# A nanobody against Paracoccaceae dihydrodipicolinate reductase

The starting design was a nanobody (VHH) modelled against dihydrodipicolinate reductase from Paracoccaceae, whose sequence here may represent a single domain. All structures and binding outcomes below were predicted by computer, and none was measured. Residues are numbered sequentially along each chain, not by an antibody scheme.

Target sequence: MKKLFLVACISASIASFGTAQADETETIKQAISGKTIVSGTAEIKLSKNGRMTGKAGSTTYKGAWTVRDGKFCRTITEPKKWAGTECQPTKLGGGIISLTGRNGPADWAIK

Starting nanobody: DVQLVESGGGLVQPGGSLRLSCAASESISNIKLIAWYRQGPGEQRELVAVIISQSSTNYADSVKGRFTISRDNAKNMVYLLMSNLRPEDTAVYYCNRGRNAPWGQGTQVTVSS

Structure prediction before any mutation:
Amino acid sequence: MKKLFLVACISASIASFGTAQADETETIKQAISGKTIVSGTAEIKLSKNGRMTGKAGSTTYKGAWTVRDGKFCRTITEPKKWAGTECQPTKLGGGIISLTGRNGPADWAIK
Amino acid sequence: DVQLVESGGGLVQPGGSLRLSCAASESISNIKLIAWYRQGPGEQRELVAVIISQSSTNYADSVKGRFTISRDNAKNMVYLLMSNLRPEDTAVYYCNRGRNAPWGQGTQVTVSS
């Protein structure tokens, strides 16, 4: 729980929630929009228009991405056997975006 | 499966230097991200340095200017050169492919007078 100290206000509850969440989401979007992220041997190209293409080994996949409520969300549309949407808790820092999946956090470098 | 084995740790005085090695069991030329992490007593494992491709690097603020990560694809090695060591650098150091592989045993670095 992080507090932001600003000049005195009793109504911090609403402003804190909306402002902090919106800033985090926009900060993540700005860091990765139009970029490629890489981890291990995998890579994902994140187009500014929200399109996503990726490679995992010899398999390519396509879909869409967005950032919502501080989470990285991706929807795979091809191949069909991987189709679906997943939103992953996200931590940004030092040119790295950490995405938390079923197997725990994974670090992705932003290129 | 690529295995990553850490070595080169030891006991060193404050202000000293060490070079850690991360030896891979297979070629690392296709691995796009390799990083060093450390875990101090009672702490969670934290990212220390990352090398992306051949030349792009990033560092935790606490080690910038003191630590250098590098890779030698011909030898399948990744290195962490640590300079001006401080007691707070005391930890077990690990290398990994962005947390995408099993962790090795690590190598202990102890900085003490």

The nanobody sat against several target strands and an adjoining loop. In CDR1, Ile31 rested on target Gly40, and Leu33 on target Trp108 and Ala109. Between them, Lys32 lay against target Val38 and Thr41, with a backbone hydrogen bond to Gly40 and a salt bridge to Glu43. In CDR2, Val50 met target Ile96, Ile52 met target Ala109 and Lys111, and Asn58 hydrogen-bonded to the backbone of target Gly94.

Target Asp107 made hydrogen bonds with framework Tyr37 and the backbone of CDR3 Gly98, and a salt bridge with CDR3 Arg99. The neighbouring Asn100 hydrogen-bonded to target Ser39.

## Tyrosine in place of Ile52, histidine in place of Arg97 and tyrosine in place of Gly98

Together, these edits were predicted to diminish binding relative to the starting design. Originally, Ile52 lay against target Ala109 and Lys111, Arg97 grazed target Ser39 and Gly40, and Gly98 bonded to the backbone of target Asp107. The variant could not be placed reliably. The new rings may have crowded the interface, but no single edit could be blamed.

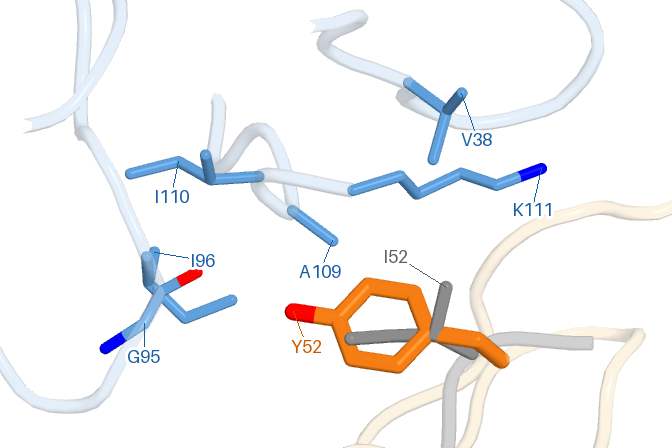
Tyrosine in place of Ile52, overlaid on the earlier pose near target Val38, Ala109 and Lys111, with the old side chain gray, the new one orange and target residues blue. Dashes in these pictures mark polar contacts in a single prediction; the discussion ignores those that don't recur across predictions.

## Phenylalanine in place of Gly98

This CDR3 edit underperformed in silico and left the pose uncertain. Glycine had bonded backbone to backbone with target Asp107. Because it lacks a side chain, glycine permits close approach and unusual backbone angles, either of which phenylalanine may have prevented.

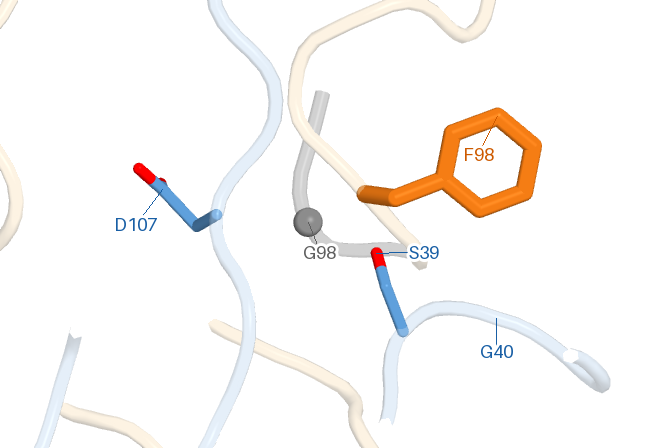
Phenylalanine in place of Gly98, overlaid on the earlier pose beside target Ser39, Gly40 and Asp107.

## Leucine in place of Ile52

Predicted affinity was essentially unchanged. Leucine kept the CDR2 contact with target Ala109 but lost the one with Lys111, while the nanobody's Tyr37 gained packing against target Asp107. The site apparently accepted either of these similarly sized hydrophobic residues. Isoleucine was retained.

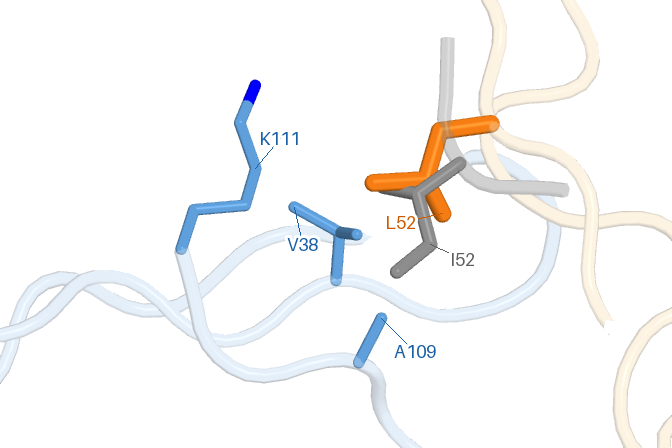
Leucine in place of Ile52, with target Val38, Ala109 and Lys111.

## Lysine in place of Arg99

The predicted effect was negative. Arginine had extended from CDR3 along target Pro105, Ala106 and Asp107, forming a salt bridge with the aspartate. Lysine preserved the charge but gave no dependable pose. This suggested that arginine's reach and flat guanidinium group, well suited to pairing with a carboxylate, also mattered.

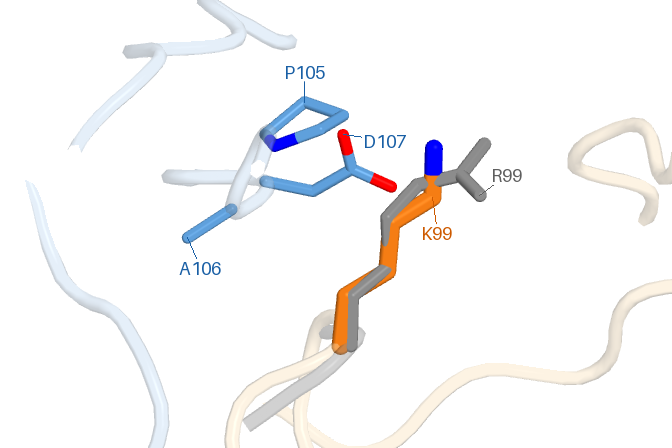
Lysine in place of Arg99, with target Pro105, Ala106 and Asp107.

## Aspartate in place of Val50

This edit was expected to hurt binding. Valine in CDR2 had made a hydrophobic contact with target Ile96, whereas the variant found no convincing position. Putting a carboxylate against a nonpolar side chain probably cost it water without supplying a polar partner.

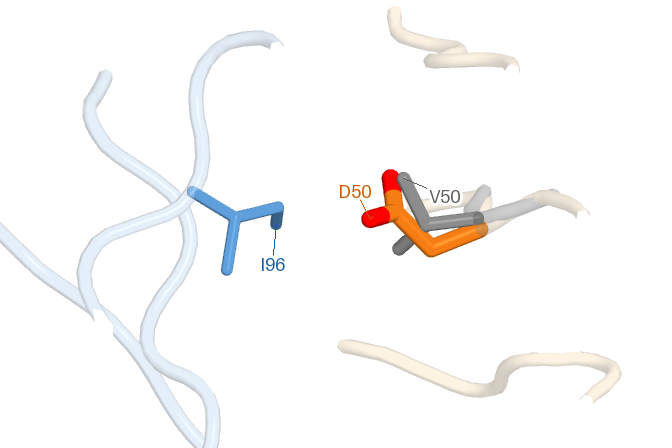
Aspartate in place of Val50, overlaid on the earlier pose next to target Ile96.

## Leucine in place of Ile31, methionine in place of Arg97 and proline in place of Gly98

Predicted affinity decreased with this combination, and its pose was unresolved. Ile31 had rested on target Gly40, Arg97 had brushed the same region, and Gly98 had bonded to target Asp107. Proline restricts the backbone and has no amide hydrogen to donate, making it a plausible cause, although the edits were not separated.

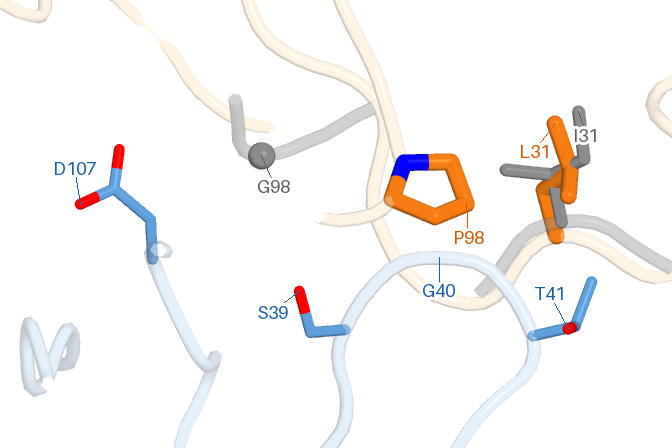
Proline in place of Gly98 and leucine in place of Ile31, overlaid on the earlier pose with target Ser39, Gly40, Thr41 and Asp107.

## Serine in place of Arg97

This edit was predicted to boost binding. Arginine had only skimmed target Ser39 and Gly40, whereas serine's backbone formed a hydrogen bond with the backbone of Gly40. Removing a long side chain that made little contact may have let CDR3 settle closer to the target loop. The variant became the best design so far, and later variants carried Ser97.

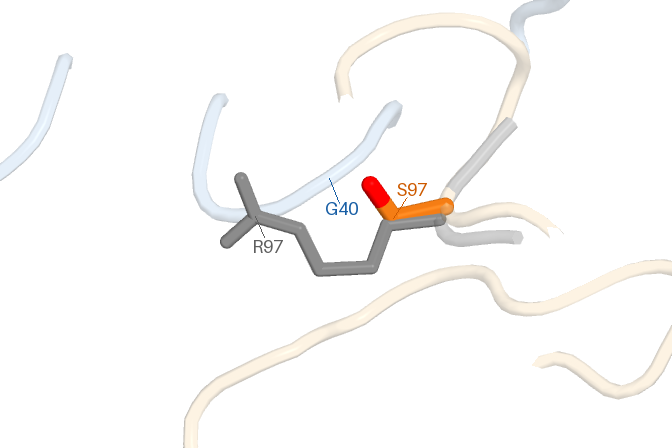
Serine in place of Arg97, beside target Gly40.

## Asparagine in place of Gly98

Predicted affinity fell sharply against the Ser97 design. Where glycine had bonded to the backbone of target Asp107, asparagine yielded no reliable pose. Even a modest polar side chain seemed unwelcome, pointing to a need for space or backbone freedom.

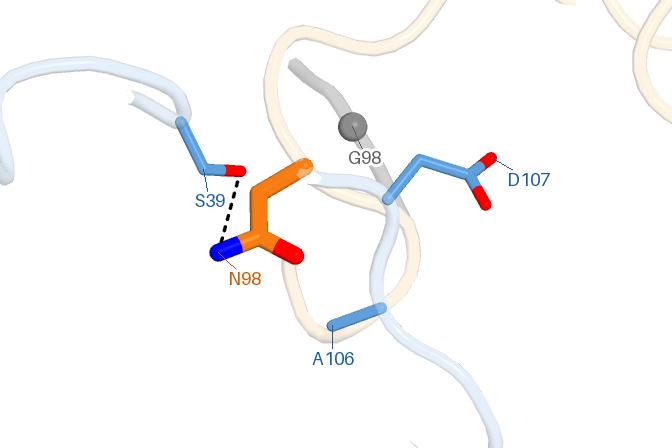
Asparagine in place of Gly98, with target Ser39, Ala106 and Asp107.

## Glycine in place of Asn58

The predicted effect was about neutral. Asparagine's hydrogen bond from CDR2 to the backbone of target Gly94 disappeared, and glycine made no lasting contact. That bond apparently contributed little, perhaps because water could replace it. The edit was not kept at this stage.

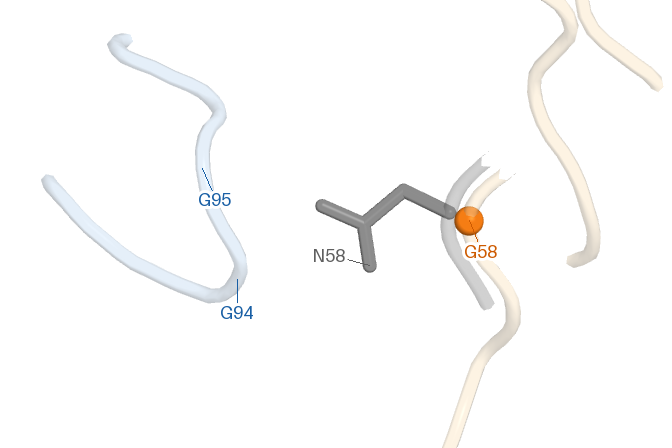
Glycine in place of Asn58, near target Gly94 and Gly95.

## Arginine in place of Lys32

The variant underperformed the best design so far in silico. Arginine kept the CDR1 contact with target Val38, the backbone bond to Gly40 and the salt bridge to Glu43, but lost lysine's packing against Thr41 and Glu43. The nanobody's Ser97 also lost its bond to target Gly40. The broader side chain may have fitted the loop less well despite having the same charge.

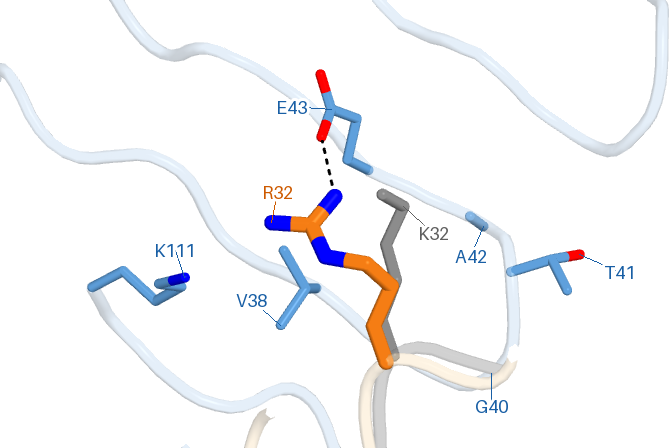
Arginine in place of Lys32, with target Val38, Gly40, Thr41 and Glu43.

## Histidine in place of Gly98

This edit was expected to hurt binding badly. Glycine's backbone pairing with target Asp107 gave way to an uncertain pose. Aromatic and polar replacements alike had now lowered predicted binding, consistent with a position that had little room for a side chain.

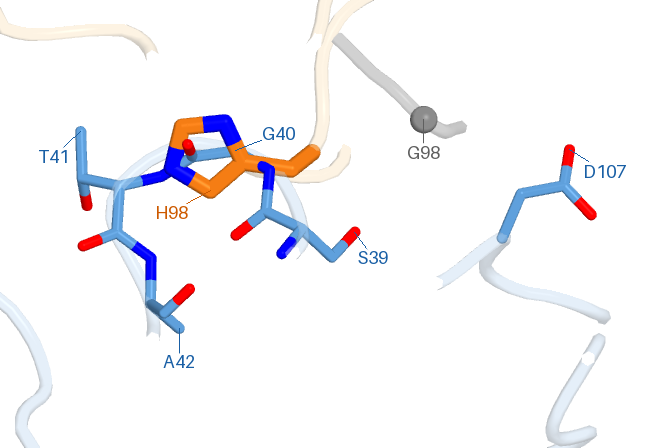
Histidine in place of Gly98, overlaid on the earlier pose near target Ser39, Gly40 and Asp107.

## Arginine in place of Ile31

The predicted effect was strongly negative, and the complex could not be modelled with confidence. Isoleucine had rested against target Gly40. A long, charged side chain was probably a poor substitute for that compact nonpolar contact, and nearby target Lys55 may have repelled it.

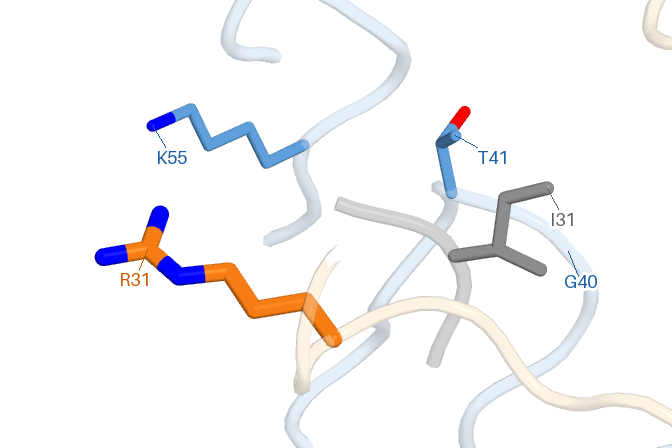
Arginine in place of Ile31, overlaid on the earlier pose with target Gly40, Thr41 and Lys55.

## Leucine in place of Ile31, glycine in place of Asn58 and phenylalanine in place of Tyr59

This combination outperformed the Ser97 design in silico. Leu31 rested on target Gly40 as isoleucine had. In CDR2, Gly58 gave up the bond to target Gly94, and both it and Phe59 brushed target Phe17, whereas Tyr59 had made no steady contact. The nanobody's Leu47 and Ala60 also gained contact with Phe17, and its Asp61 bonded to target Ser16. Meanwhile, Leu33 lost contact with target Trp108, and Arg99 with target Ala106.

The new patch around Phe17 may have explained the gain, but no edit could take individual credit, and Gly58 alone had been neutral. All three were carried forward in the best design so far.

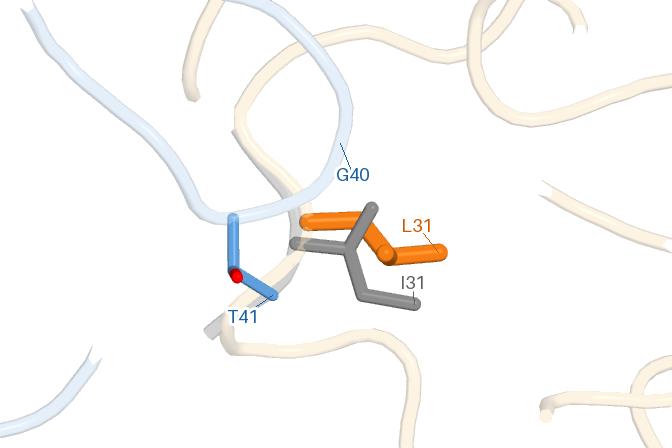
Leucine in place of Ile31, beside target Gly40 and Thr41.

## Histidine in place of Leu33

This CDR1 edit was predicted to diminish binding greatly. Leucine had lain against target Ser39 in the best design so far, while histidine left no trustworthy pose. A rigid, polar ring probably fitted poorly where an aliphatic side chain had nestled against the target strands.

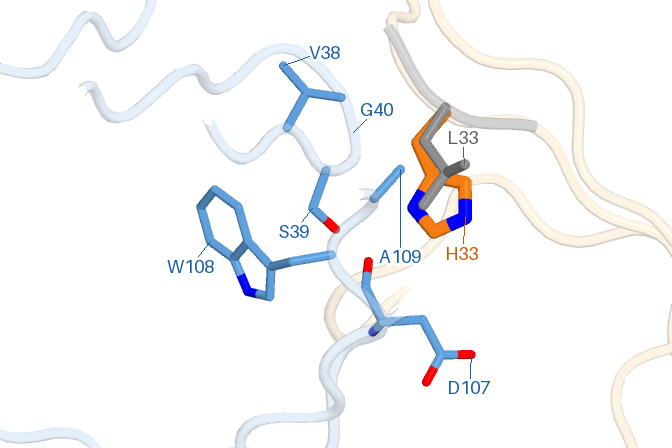
Histidine in place of Leu33, overlaid on the earlier pose among target Val38, Ser39, Trp108 and Ala109.

## Phenylalanine in place of Asn100

Predicted affinity decreased steeply, with no settled pose. Asparagine in CDR3 had hydrogen-bonded to target Ser39. Phenylalanine's side chain cannot make such a bond and needs more room, and either difference could have been responsible.

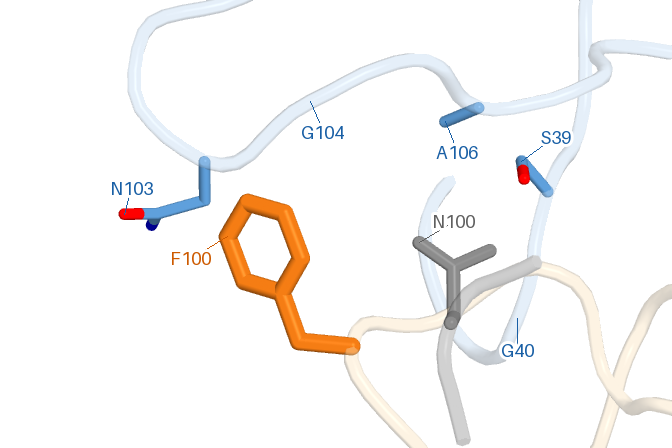
Phenylalanine in place of Asn100, overlaid on the earlier pose near target Ser39, Gly40 and Ala106.

## Glutamine in place of Lys32

The edit was expected to hurt binding. Glutamine kept the contact with target Val38 and the backbone bond to Gly40, but lost packing against Gly40 and Thr41 and exchanged the Glu43 salt bridge for a hydrogen bond. The pose shifted, and the nanobody's Leu47, Ala60 and Asp61 lost their contacts with target Phe17 and Ser16. Since arginine had also underperformed in silico, lysine's shape seemed to matter beyond its charge.

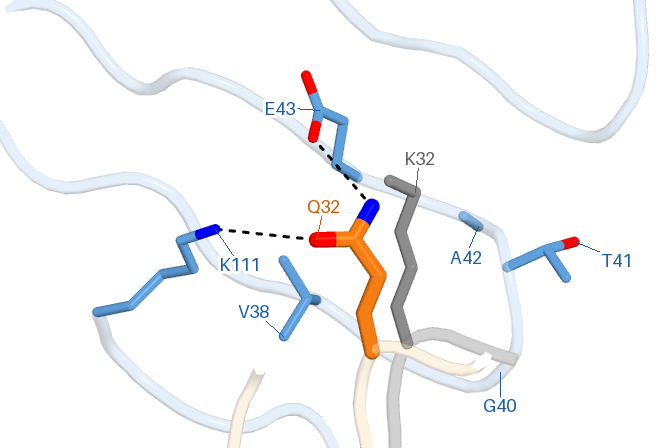
Glutamine in place of Lys32, with target Val38, Gly40, Thr41 and Glu43.

## Tyrosine in place of Ser53

The predicted effect was positive, and the edit was kept. Serine in CDR2 had made no steady contact, whereas tyrosine lay against target Val38 and Lys111. Its ring probably helped by covering the valine and the hydrocarbon stem of the lysine. The nanobody's Ser56 also gained a hydrogen bond to Lys111.

Nearby, the nanobody's Lys32 traded packing on target Thr41 for a bond to that residue's backbone and lost its salt bridge to Glu43. Leu47 lost contact with target Phe17. Neither that contact nor the salt bridge therefore appeared essential.

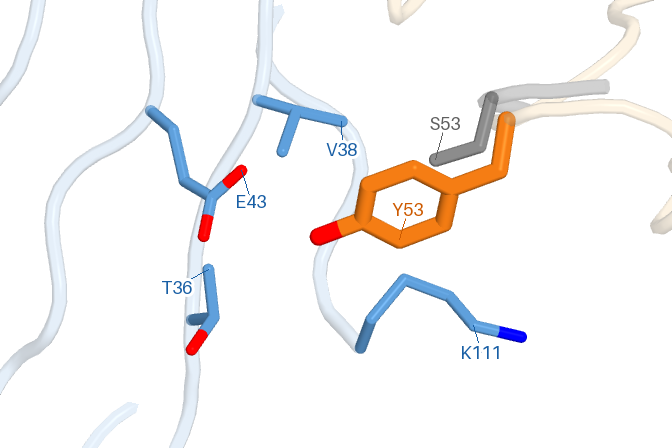
Tyrosine in place of Ser53, with target Thr36, Val38, Glu43 and Lys111.

## The best design overall

The best design carried Leu31, Tyr53, Gly58, Phe59 and Ser97. It far outperformed the starting design in silico, although its modelled interface was only moderately confident. Leu47 now lay against target Ile96, and target Ser16 and Phe17 were no longer part of the site.

Final nanobody: DVQLVESGGGLVQPGGSLRLSCAASESISNLKLIAWYRQGPGEQRELVAVIIYQSSTGFADSVKGRFTISRDNAKNMVYLLMSNLRPEDTAVYYCNSGRNAPWGQGTQVTVSS

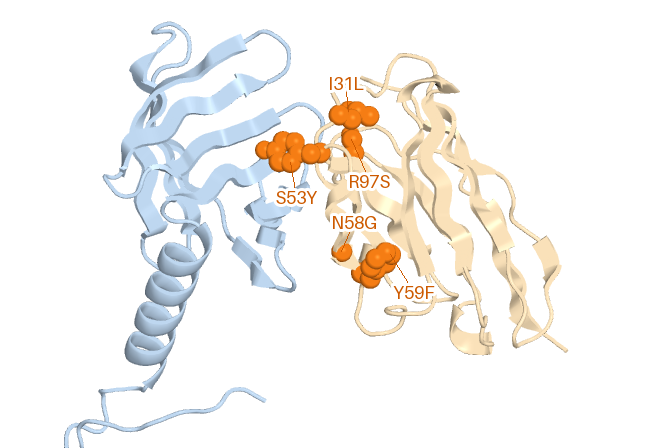
The whole final complex, with the target pale blue, the nanobody pale orange and the side chains that differ from the start as orange spheres.

## What the predictions favored for this target

The predictions favored close backbone contact with target Gly40 and Asp107. On the nanobody, Lys32, Leu33 and Ser97 bonded to Gly40, while Gly98 bonded to Asp107. Small serine was preferred to arginine at position 97, and every variant that replaced Gly98 had lower predicted binding. Around this core, Arg99 and Tyr37 supplied polar partners for target Asp107, and Asn100 did so for target Ser39.

Elsewhere, the models favored aliphatic side chains at nanobody positions 31, 33 and 50, and accepted isoleucine or leucine at 52. Lysine suited position 32, and tyrosine at 53 added contact with target Val38 and Lys111. Position 58 did not need its hydrogen bond.

The predictions argued against charge at nanobody positions 31 and 50, rings at 33 and 100, and any side chain at 98. They also disfavored exchanging lysine and arginine at 32 or 99, where keeping the charge was not enough to preserve predicted binding.